# Mutational analysis of an antibody Fv designed against a Rap1a immunity protein domain

The target was a Rap1a immunity protein domain-containing protein from Alphaproteobacteria.

Target sequence: MRSVLIAAIATAGITGAAQADNYKAMDLMSPCQEADNSARWGEAAETECEQYINGFVAALKATGNAGAGSMICPPEQNTPDEVRWAFMRWVHQDFSPRREMHASEALMETMKEAFPCN

Starting Fv, with the heavy chain (HC) and light chain (LC) each numbered sequentially: VH: EVQLVESGGGLVKPGGSLKLSCTASGFTFSNYNMSWVRQTPEKRLEWVAFIQRNGNKKYYPDTVKGRFTISRDNAENTLYLQMSSLKSEDTAIYYCARSLHWHFEYWGLGTTLTVSS VL: DIQMTQSPSSLSASLGGRVTITCKASQDIFKFVAWYQHKPGKGPRLLIHYSSKLQPGIPSRFSGSGSGRDYSFSISNLEPEDVATYYCLQALIGYSFGAGTKLELK

Computed backbone of the complex, before any changes:
Amino acid sequence: MRSVLIAAIATAGITGAAQADNYKAMDLMSPCQEADNSARWGEAAETECEQYINGFVAALKATGNAGAGSMICPPEQNTPDEVRWAFMRWVHQDFSPRREMHASEALMETMKEAFPCN
Amino acid sequence: EVQLVESGGGLVKPGGSLKLSCTASGFTFSNYNMSWVRQTPEKRLEWVAFIQRNGNKKYYPDTVKGRFTISRDNAENTLYLQMSSLKSEDTAIYYCARSLHWHFEYWGLGTTLTVSS
Amino acid sequence: DIQMTQSPSSLSASLGGRVTITCKASQDIFKFVAWYQHKPGKGPRLLIHYSSKLQPGIPSRFSGSGSGRDYSFSISNLEPEDVATYYCLQALIGYSFGAGTKLELK
Repeated sequence: MRSVLIAAIATAGITGAAQADNYKAMDLMSPCQEADNSARWGEAAETECEQYINGFVAALKATGNAGAGSMICPPEQNTPDEVRWAFMRWVHQDFSPRREMHASEALMETMKEAFPCN
Repeated sequence: EVQLVESGGGLVKPGGSLKLSCTASGFTFSNYNMSWVRQTPEKRLEWVAFIQRNGNKKYYPDTVKGRFTISRDNAENTLYLQMSSLKSEDTAIYYCARSLHWHFEYWGLGTTLTVSS
Repeated sequence: DIQMTQSPSSLSASLGGRVTITCKASQDIFKFVAWYQHKPGKGPRLLIHYSSKLQPGIPSRFSGSGSGRDYSFSISNLEPEDVATYYCLQALIGYSFGAGTKLELK
């Protein structure tokens, strides 16, 4: 359930960047790093990064895998920005193996570390 | 407005113990990771402890690992630092710091620990 | 651990001038660098994060740049309130501060 919904949401939220089955952490890293770029690439990158993250978080919520009583409590405000910073940091902390993870798996580990429930 | 108020500093002899407190207000304390950072007499800044917002994970540099324990009481909006086996090198101003992303965005005014014979 | 080598240790400059402070990391830190201002009797103040992102409320005369291992911080149009000690911080793996740069006015 969770993996299927996350993959389907991630595929719908990603346009023209990569194939859904092989969308790796490094494929998400690129638009998320470029989201702060003031050039024309920044707007397109911000949209791709935001759509993926928002879709991932929405899938976790819809499947009962985020919120009170679960392991992950996503930020209530500025969700894509907060998750983006945490994701970039988490991947770069052990870049060689983590860049090759599926983006959704890297986001899951990121959210467990950065946004645990109380 | 975010406020962080440290207390509990003082004069302690080498080998002694002391517990610092930091009271937080103006934000939802339980939503934020917290750290202690100290400034030495030589004006160097050193991170000394980190705690996750839910209290589950704690991290320390090797210089204090095994001697310092960070803890928090989210119901009381309070952060703690229990220090033991104190050394003269632990003399510093100790700051309570809040993290939003990965950096320390708000700091208190500090409380001074002096470790001297 | 990641070492941050900050230069210079002190600066003296004139009002209205410009100064630049550098930090070199012992390894790539992927722009996870912040810059702080610290005045006696106060807590440090965050100025810049992620190498070049200015904190809300910080004047635009403060700027930062850099990538990889090499990072710079500049203050233009120096004002009297800029007298302080400035620190870089890496926050990729653990936390390591540079040794600080004391800024004074001539």

All structures and binding outcomes described here were predicted computationally, and none was measured.

## 1. HC K57I

The mutation HC K57I, in CDR-H2, was predicted to boost binding, and this variant became the current lead. The lysine had formed a salt bridge with target E113, whereas the isoleucine packed against P116 in a target loop. A nonpolar side chain probably suited the proline ring well enough to outweigh the lost charge pair. Elsewhere, HC N56 gained contact with target N118 and HC H101 with target D81, while HC R53 let go of target P116.

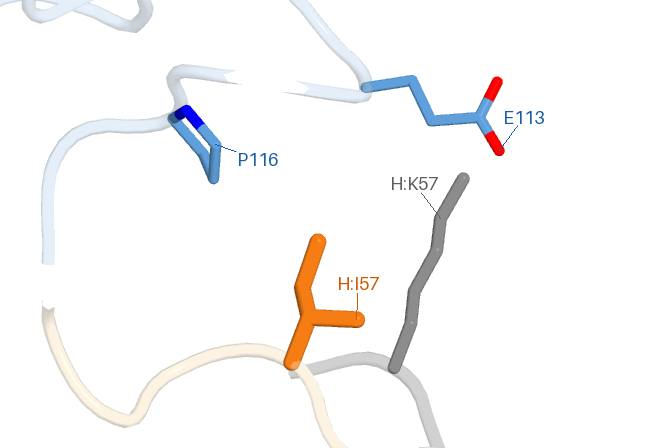
HC K57I is shown with target E113 and P116, with the old side chain in gray, the new one in orange and target residues in blue. Only one of the repeated predictions is pictured each time, with dashes for its possible hydrogen bonds; the description keeps to bonds found in a majority of the models.

## 2. HC N54D and LC F30L

When HC N54D in CDR-H2 was combined with LC F30L in CDR-L1, computed binding went down sharply, and neither was kept. In the current lead, HC N54 hydrogen-bonded to the backbone of target P116, and LC F30 lay against target H92 and F95. The variant could not be placed reliably on the target, so its contacts were unknown, and this pairing could not show which mutation was responsible.

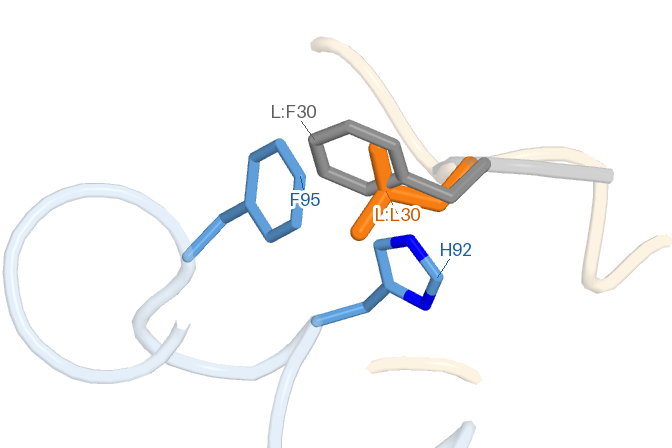
LC F30L is shown with target H92 and F95, with the variant superposed on the earlier design's pose.

## 3. HC H101W

HC H101W, in CDR-H3, was predicted to diminish binding and was dropped. The histidine had hydrogen-bonded to target D81 and E82 and packed against both, as well as W85. The tryptophan instead rested on target R89, E113 and A114, with a hydrogen bond from its backbone to R89. The bulky indole apparently could not replace a small polar ring beside this acidic stretch of helix.

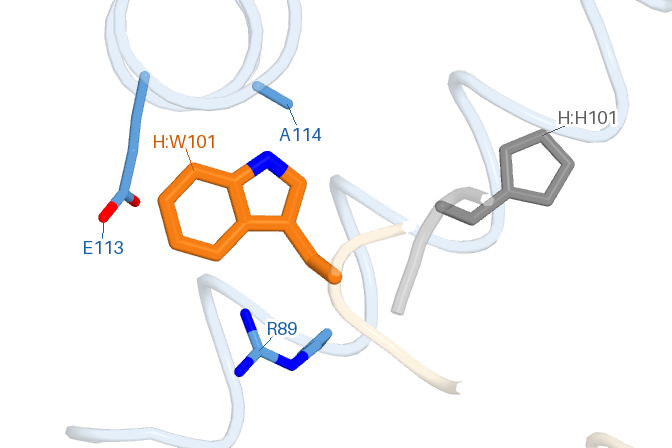
HC H101W is shown with target R89, E113 and A114, with the old binder superposed on the new pose.

## 4. HC N56S

Computed binding went up with HC N56S in CDR-H2, which joined HC K57I in the current lead. The asparagine had packed against target N118, while the serine only grazed target P116, C117 and N118. The benefit was therefore probably indirect, with the smaller residue letting the loop settle differently. HC N54 gained packing and a backbone hydrogen bond with target N118, and HC R53 formed a salt bridge to target E82, which lost its hydrogen bond to HC H101.

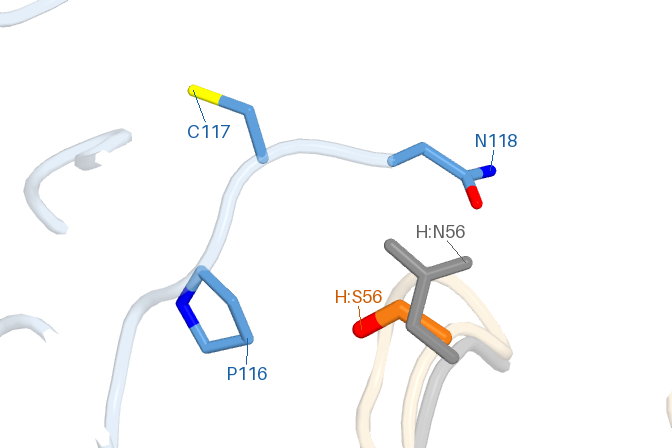
HC N56S is shown with target P116, C117 and N118.

## 5. HC H103S

With HC H103S in CDR-H3, computed binding went down, so the histidine was retained. Neither residue touched the target consistently. Elsewhere, the salt bridge from HC R53 to target E82 and the packing of HC H101 against target D81 were lost, although HC Y59 gained a hydrogen bond to target E113. The histidine may have helped to shape CDR-H3 from within the antibody.

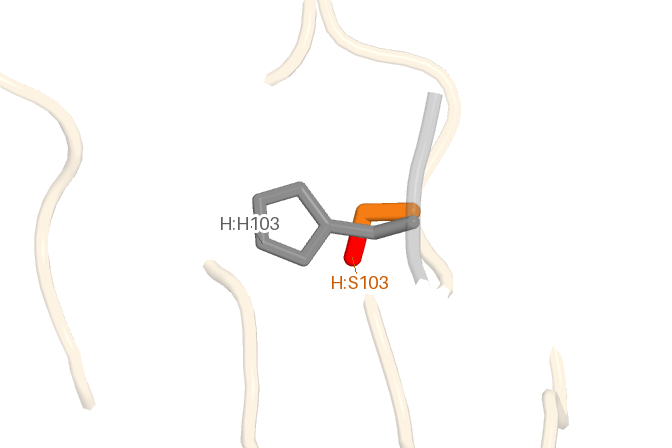
HC H103S is shown, with no target residue close enough to be drawn.

## 6. LC F30L

On its own, LC F30L was predicted to diminish binding greatly, and the current lead stood. The phenylalanine had packed against target H92 and F95. The leucine kept H92 but exchanged F95 for target Q33, and across the interface HC R53 and HC N54 rearranged their contacts. Because leucine is also hydrophobic, the result suggested that this helical patch favored the flat face and reach of an aromatic ring. This mutation alone could have accounted for the decline in variant 2.

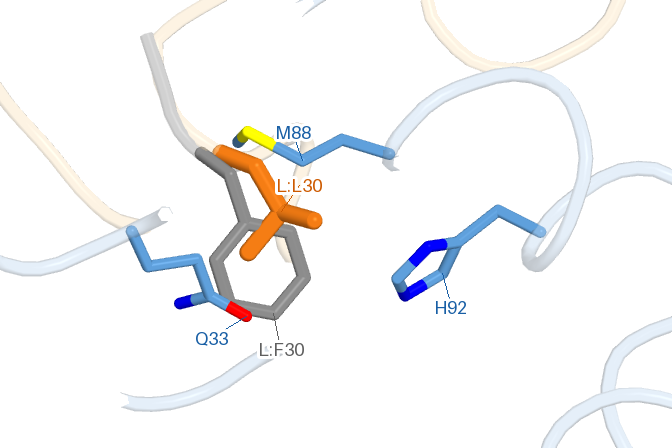
LC F30L is shown with target Q33, M88 and H92, with the old binder superposed on the new pose.

## 7. HC I57P

HC I57P left computed binding about the same and was not adopted. Proline packed against target P116 as isoleucine had, consistent with a site that accepted nonpolar side chains of different shapes. HC Q52 lost its hydrogen bond to the backbone of target E113, and HC N54 lost its contacts with target N118, at no evident net cost.

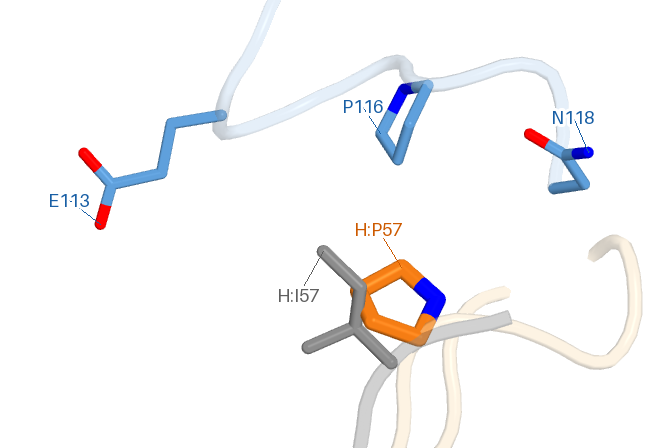
HC I57P is shown with target E113, P116 and N118.

## 8. LC F32Y and LC Y50S

Together, LC F32Y in CDR-L1 and LC Y50S in CDR-L2 were predicted to diminish binding, and both were discarded. LC F32 had packed against target W85, M88, R89 and H92. The new tyrosine hydrogen-bonded to H92 and to the backbone of M88 and R89, but packed against only R89 and H92. LC Y50 had covered target W85 and M88, whereas the serine scarcely reached W85. Reduced packing over these two hydrophobic residues was a plausible cause, although the mutations' effects could not be separated.

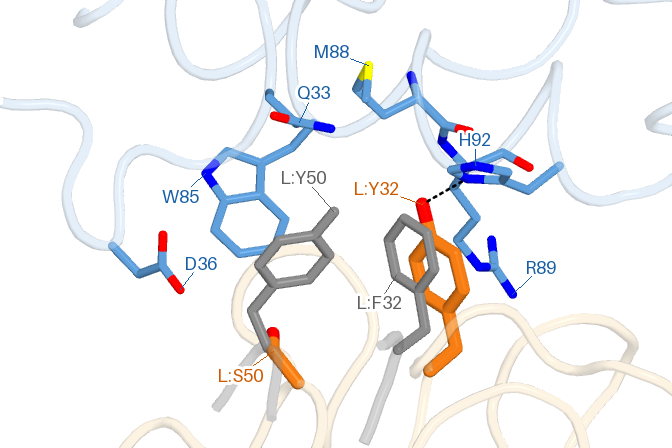
LC F32Y and LC Y50S are shown with target Q33, D36, W85, M88, R89 and H92.

## 9. LC F30L and LC Y50N

Computed binding went down steeply when LC F30L was paired with LC Y50N, and the variant was set aside. The leucine again contacted target Q33 and H92 in place of H92 and F95. The asparagine kept the tyrosine's contact with target W85 but not with M88, and the Fv shifted on the target. Since LC F30L alone had caused a large decline, the contribution of LC Y50N remained unclear.

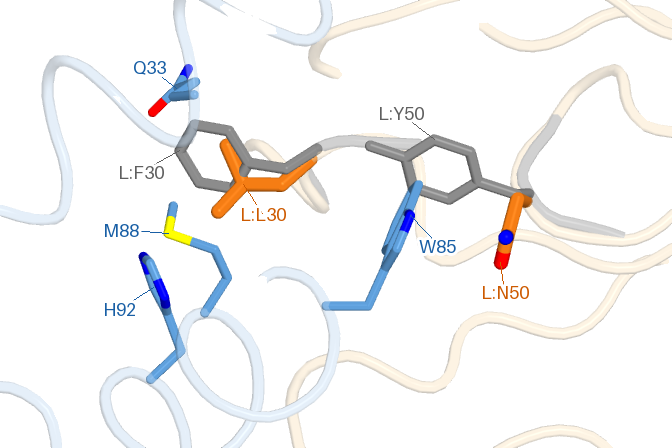
LC F30L and LC Y50N are shown with target Q33, W85, M88 and H92, with the old binder superposed on the new pose.

## 10. HC W102Y and LC A91Y

The combination of HC W102Y in CDR-H3 and LC A91Y in CDR-L3 was predicted to boost binding, and both entered the current lead. Packing at HC 102 moved from target W85 and R89 to A86 and R89. LC Y91 kept the hydrogen bond that the alanine backbone had made to target R89, and the backbone of LC L92 added another. HC H101, meanwhile, stopped packing against target D81 and E82. The two loops may have fitted more closely around the target arginine, but neither mutation could be credited individually.

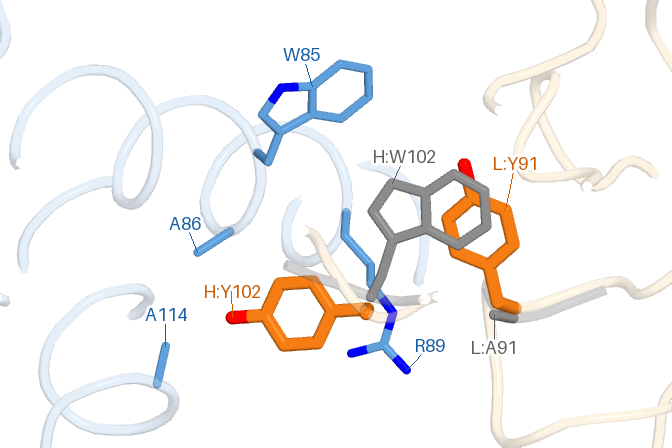
HC W102Y and LC A91Y are shown with target W85, A86, R89 and A114.

## 11. LC Y91S

LC Y91S sent computed binding far down, so the tyrosine stayed. The backbone hydrogen bond to target R89 persisted, and direct contacts thus did not explain the result. Nearby, LC F32 lost its packing against target H92, and LC Y50 lost its contacts with target Q33 and M88. The large ring at LC 91 may have braced these neighboring aromatics in a way that a small residue could not.

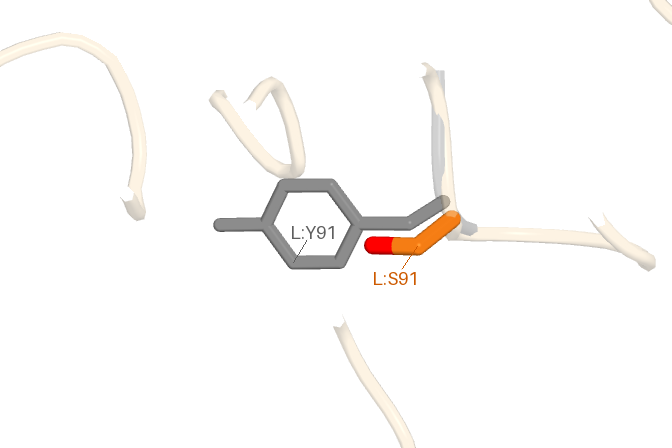
LC Y91S is shown, with no target residue near enough to be included.

## 12. HC S99E and LC S52N

Computed binding was essentially unchanged by HC S99E in CDR-H3 together with LC S52N in CDR-L2, and neither was carried forward. These positions made no lasting contact with the target before or after mutation. HC H101 regained its packing against target E82 without apparent benefit.

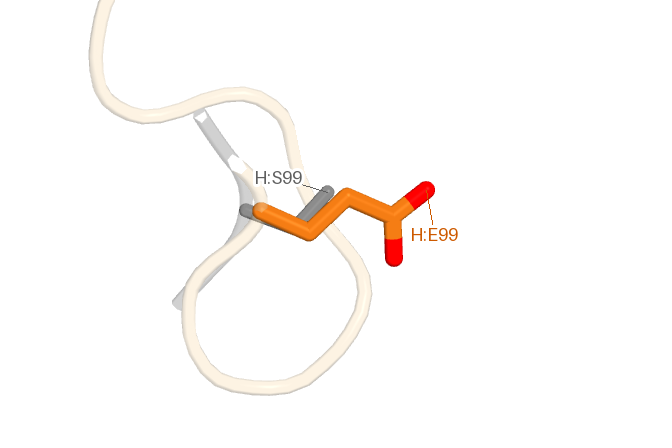
HC S99E is shown, with no target residue close enough to be drawn.

## 13. HC R53L and LC F30L

A variant carrying HC R53L in CDR-H2 and LC F30L was predicted to diminish binding severely and was rejected. The arginine had formed a salt bridge with target E82, and the phenylalanine had packed against target H92 and F95. No dependable arrangement of the new complex emerged. LC F30L was sufficient for a large decline, so little could be concluded about HC R53L.

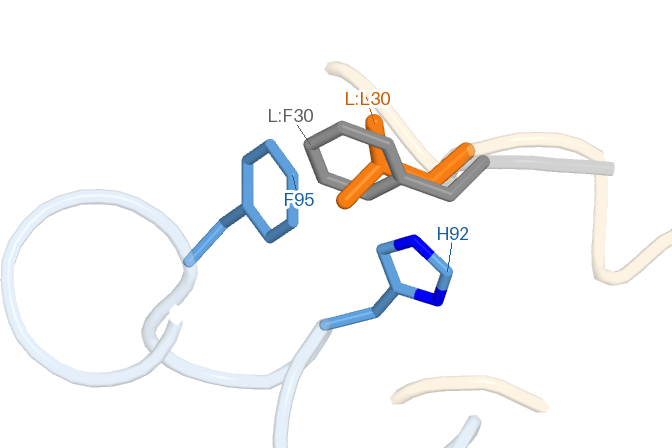
LC F30L is shown with target H92 and F95.

## 14. HC R53E and HC I57L

With HC R53E and HC I57L, both in CDR-H2, computed binding held roughly level, and the current lead was retained. The glutamate replaced the salt bridge to target E82 with a like charge close by, while the leucine kept the contact with target P116 and added A114. HC S56 gained hydrogen bonds to target P116 and N118 as HC Q52 and HC N54 lost contacts with P116. Either the salt bridge contributed little, or the new contacts offset its loss.

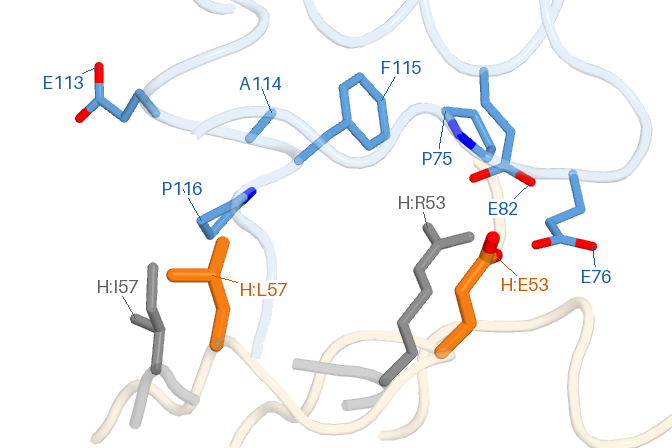
HC R53E and HC I57L are shown with target P75, E76, E82, E113, A114, F115 and P116.

## 15. HC E105D

HC E105D, in CDR-H3, made no appreciable difference to computed binding and was not kept. The mutation shortened the side chain while preserving its charge. Neither residue engaged the target steadily, and the other contacts were undisturbed.

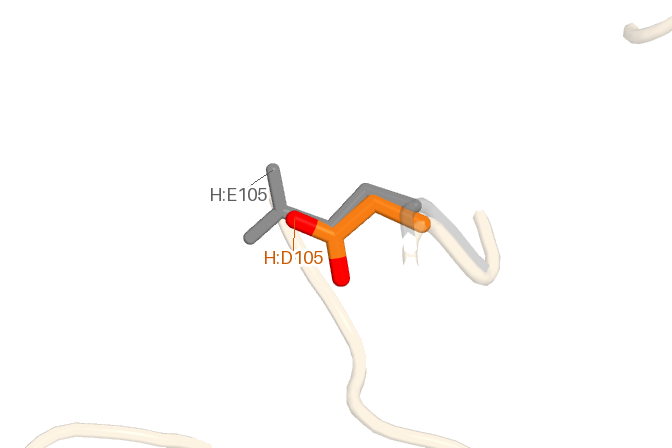
HC E105D is shown, with no target residue near enough to be included.

## 16. HC Q52S

Computed binding stayed about where it was after HC Q52S in CDR-H2, and the glutamine was retained. It had hydrogen-bonded to the backbone of target E113 and A114 and packed against P116, whereas the serine made no persistent contact. HC S56 picked up packing against target N118. The glutamine's interactions thus appeared dispensable or readily compensated.

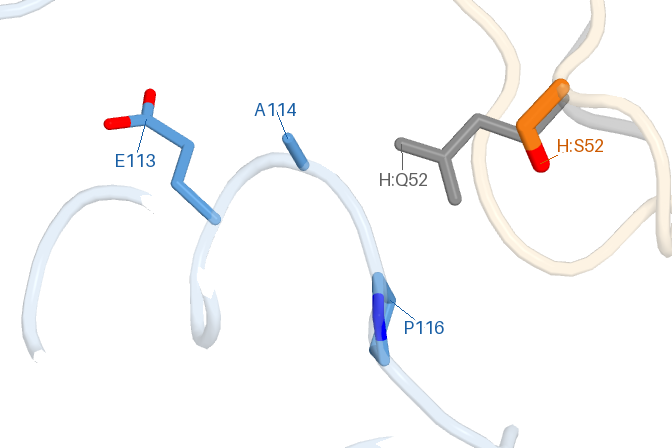
HC Q52S is shown with target E113, A114 and P116.

## 17. LC F32Y and LC L92Y

LC F32Y in CDR-L1 with LC L92Y in CDR-L3 was predicted to diminish binding greatly, and neither was adopted. LC Y32 again traded packing against target W85 and M88 for hydrogen bonds to the helix. LC Y92 preserved the leucine's contacts with target R89, H92 and Q93 and added a hydrogen bond to the H92 backbone, but LC I93 lost contact with target Q93. The added hydrogen bonds may not have repaid the lost packing and the cost of removing hydroxyl groups from water. Neither mutation was tested alone.

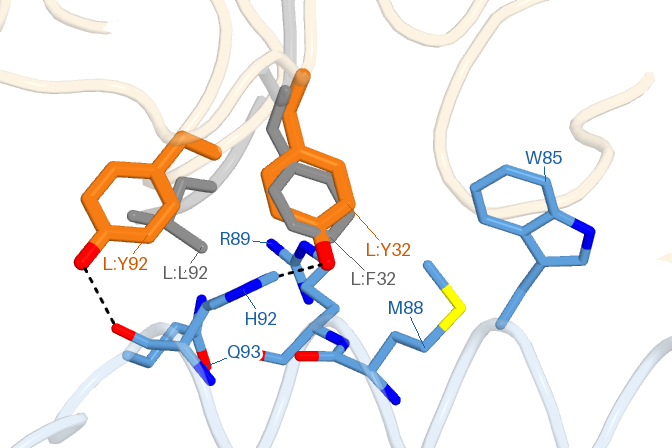
LC F32Y and LC L92Y are shown with target W85, M88, R89, H92 and Q93.

## Final design and target preferences

The best design was variant 10, which carried HC N56S, HC K57I, HC W102Y and LC A91Y. Its computed binding was far above that of the starting Fv, and its interface was predicted with confidence.

Final Fv: VH: EVQLVESGGGLVKPGGSLKLSCTASGFTFSNYNMSWVRQTPEKRLEWVAFIQRNGSIKYYPDTVKGRFTISRDNAENTLYLQMSSLKSEDTAIYYCARSLHYHFEYWGLGTTLTVSS VL: DIQMTQSPSSLSASLGGRVTITCKASQDIFKFVAWYQHKPGKGPRLLIHYSSKLQPGIPSRFSGSGSGRDYSFSISNLEPEDVATYYCLQYLIGYSFGAGTKLELK

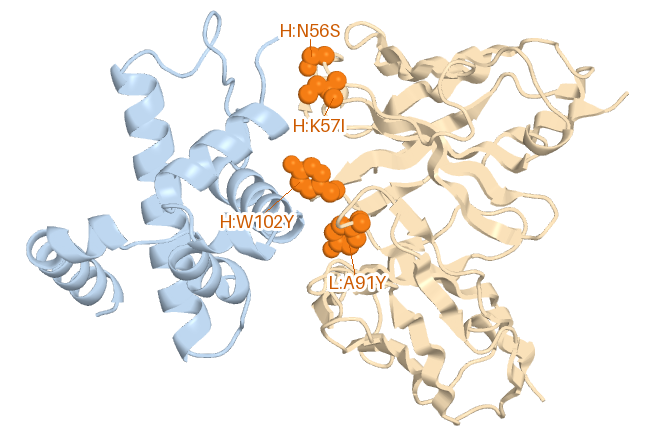
The whole final complex is shown with the target in pale blue, the binder in pale orange and the side chains that differ from the start as orange spheres.

The predictions favored aromatic packing along the target's helical surface from W85 to F95. The clearest preferences were for phenylalanine at LC 30, against target H92 and F95, and tyrosine at LC 91, probably as a support for its neighbors. Paired mutations also pointed, less directly, to phenylalanine at LC 32 and tyrosine at LC 50 over target W85 and M88, leucine at LC 92 against target H92 and Q93, and tyrosine at HC 102 beside target R89.

Elsewhere on the heavy chain, the predictions favored histidine at HC 101 near target D81, a nonpolar residue at HC 57 against target P116, a small residue at HC 56, and retention of HC H103 despite its lack of steady contact. HC 52, HC 99, HC 105 and LC 52 tolerated the substitutions tried, as did HC 53 when glutamate was accompanied by HC I57L.

The changes to avoid, by these predictions, were removing the ring at LC 30, LC 91 or HC 103 and placing a bulky residue at HC 101. Variants that gave up packing over target W85 and M88 through LC 32 and LC 50 were also disfavored, even when they gained hydrogen bonds.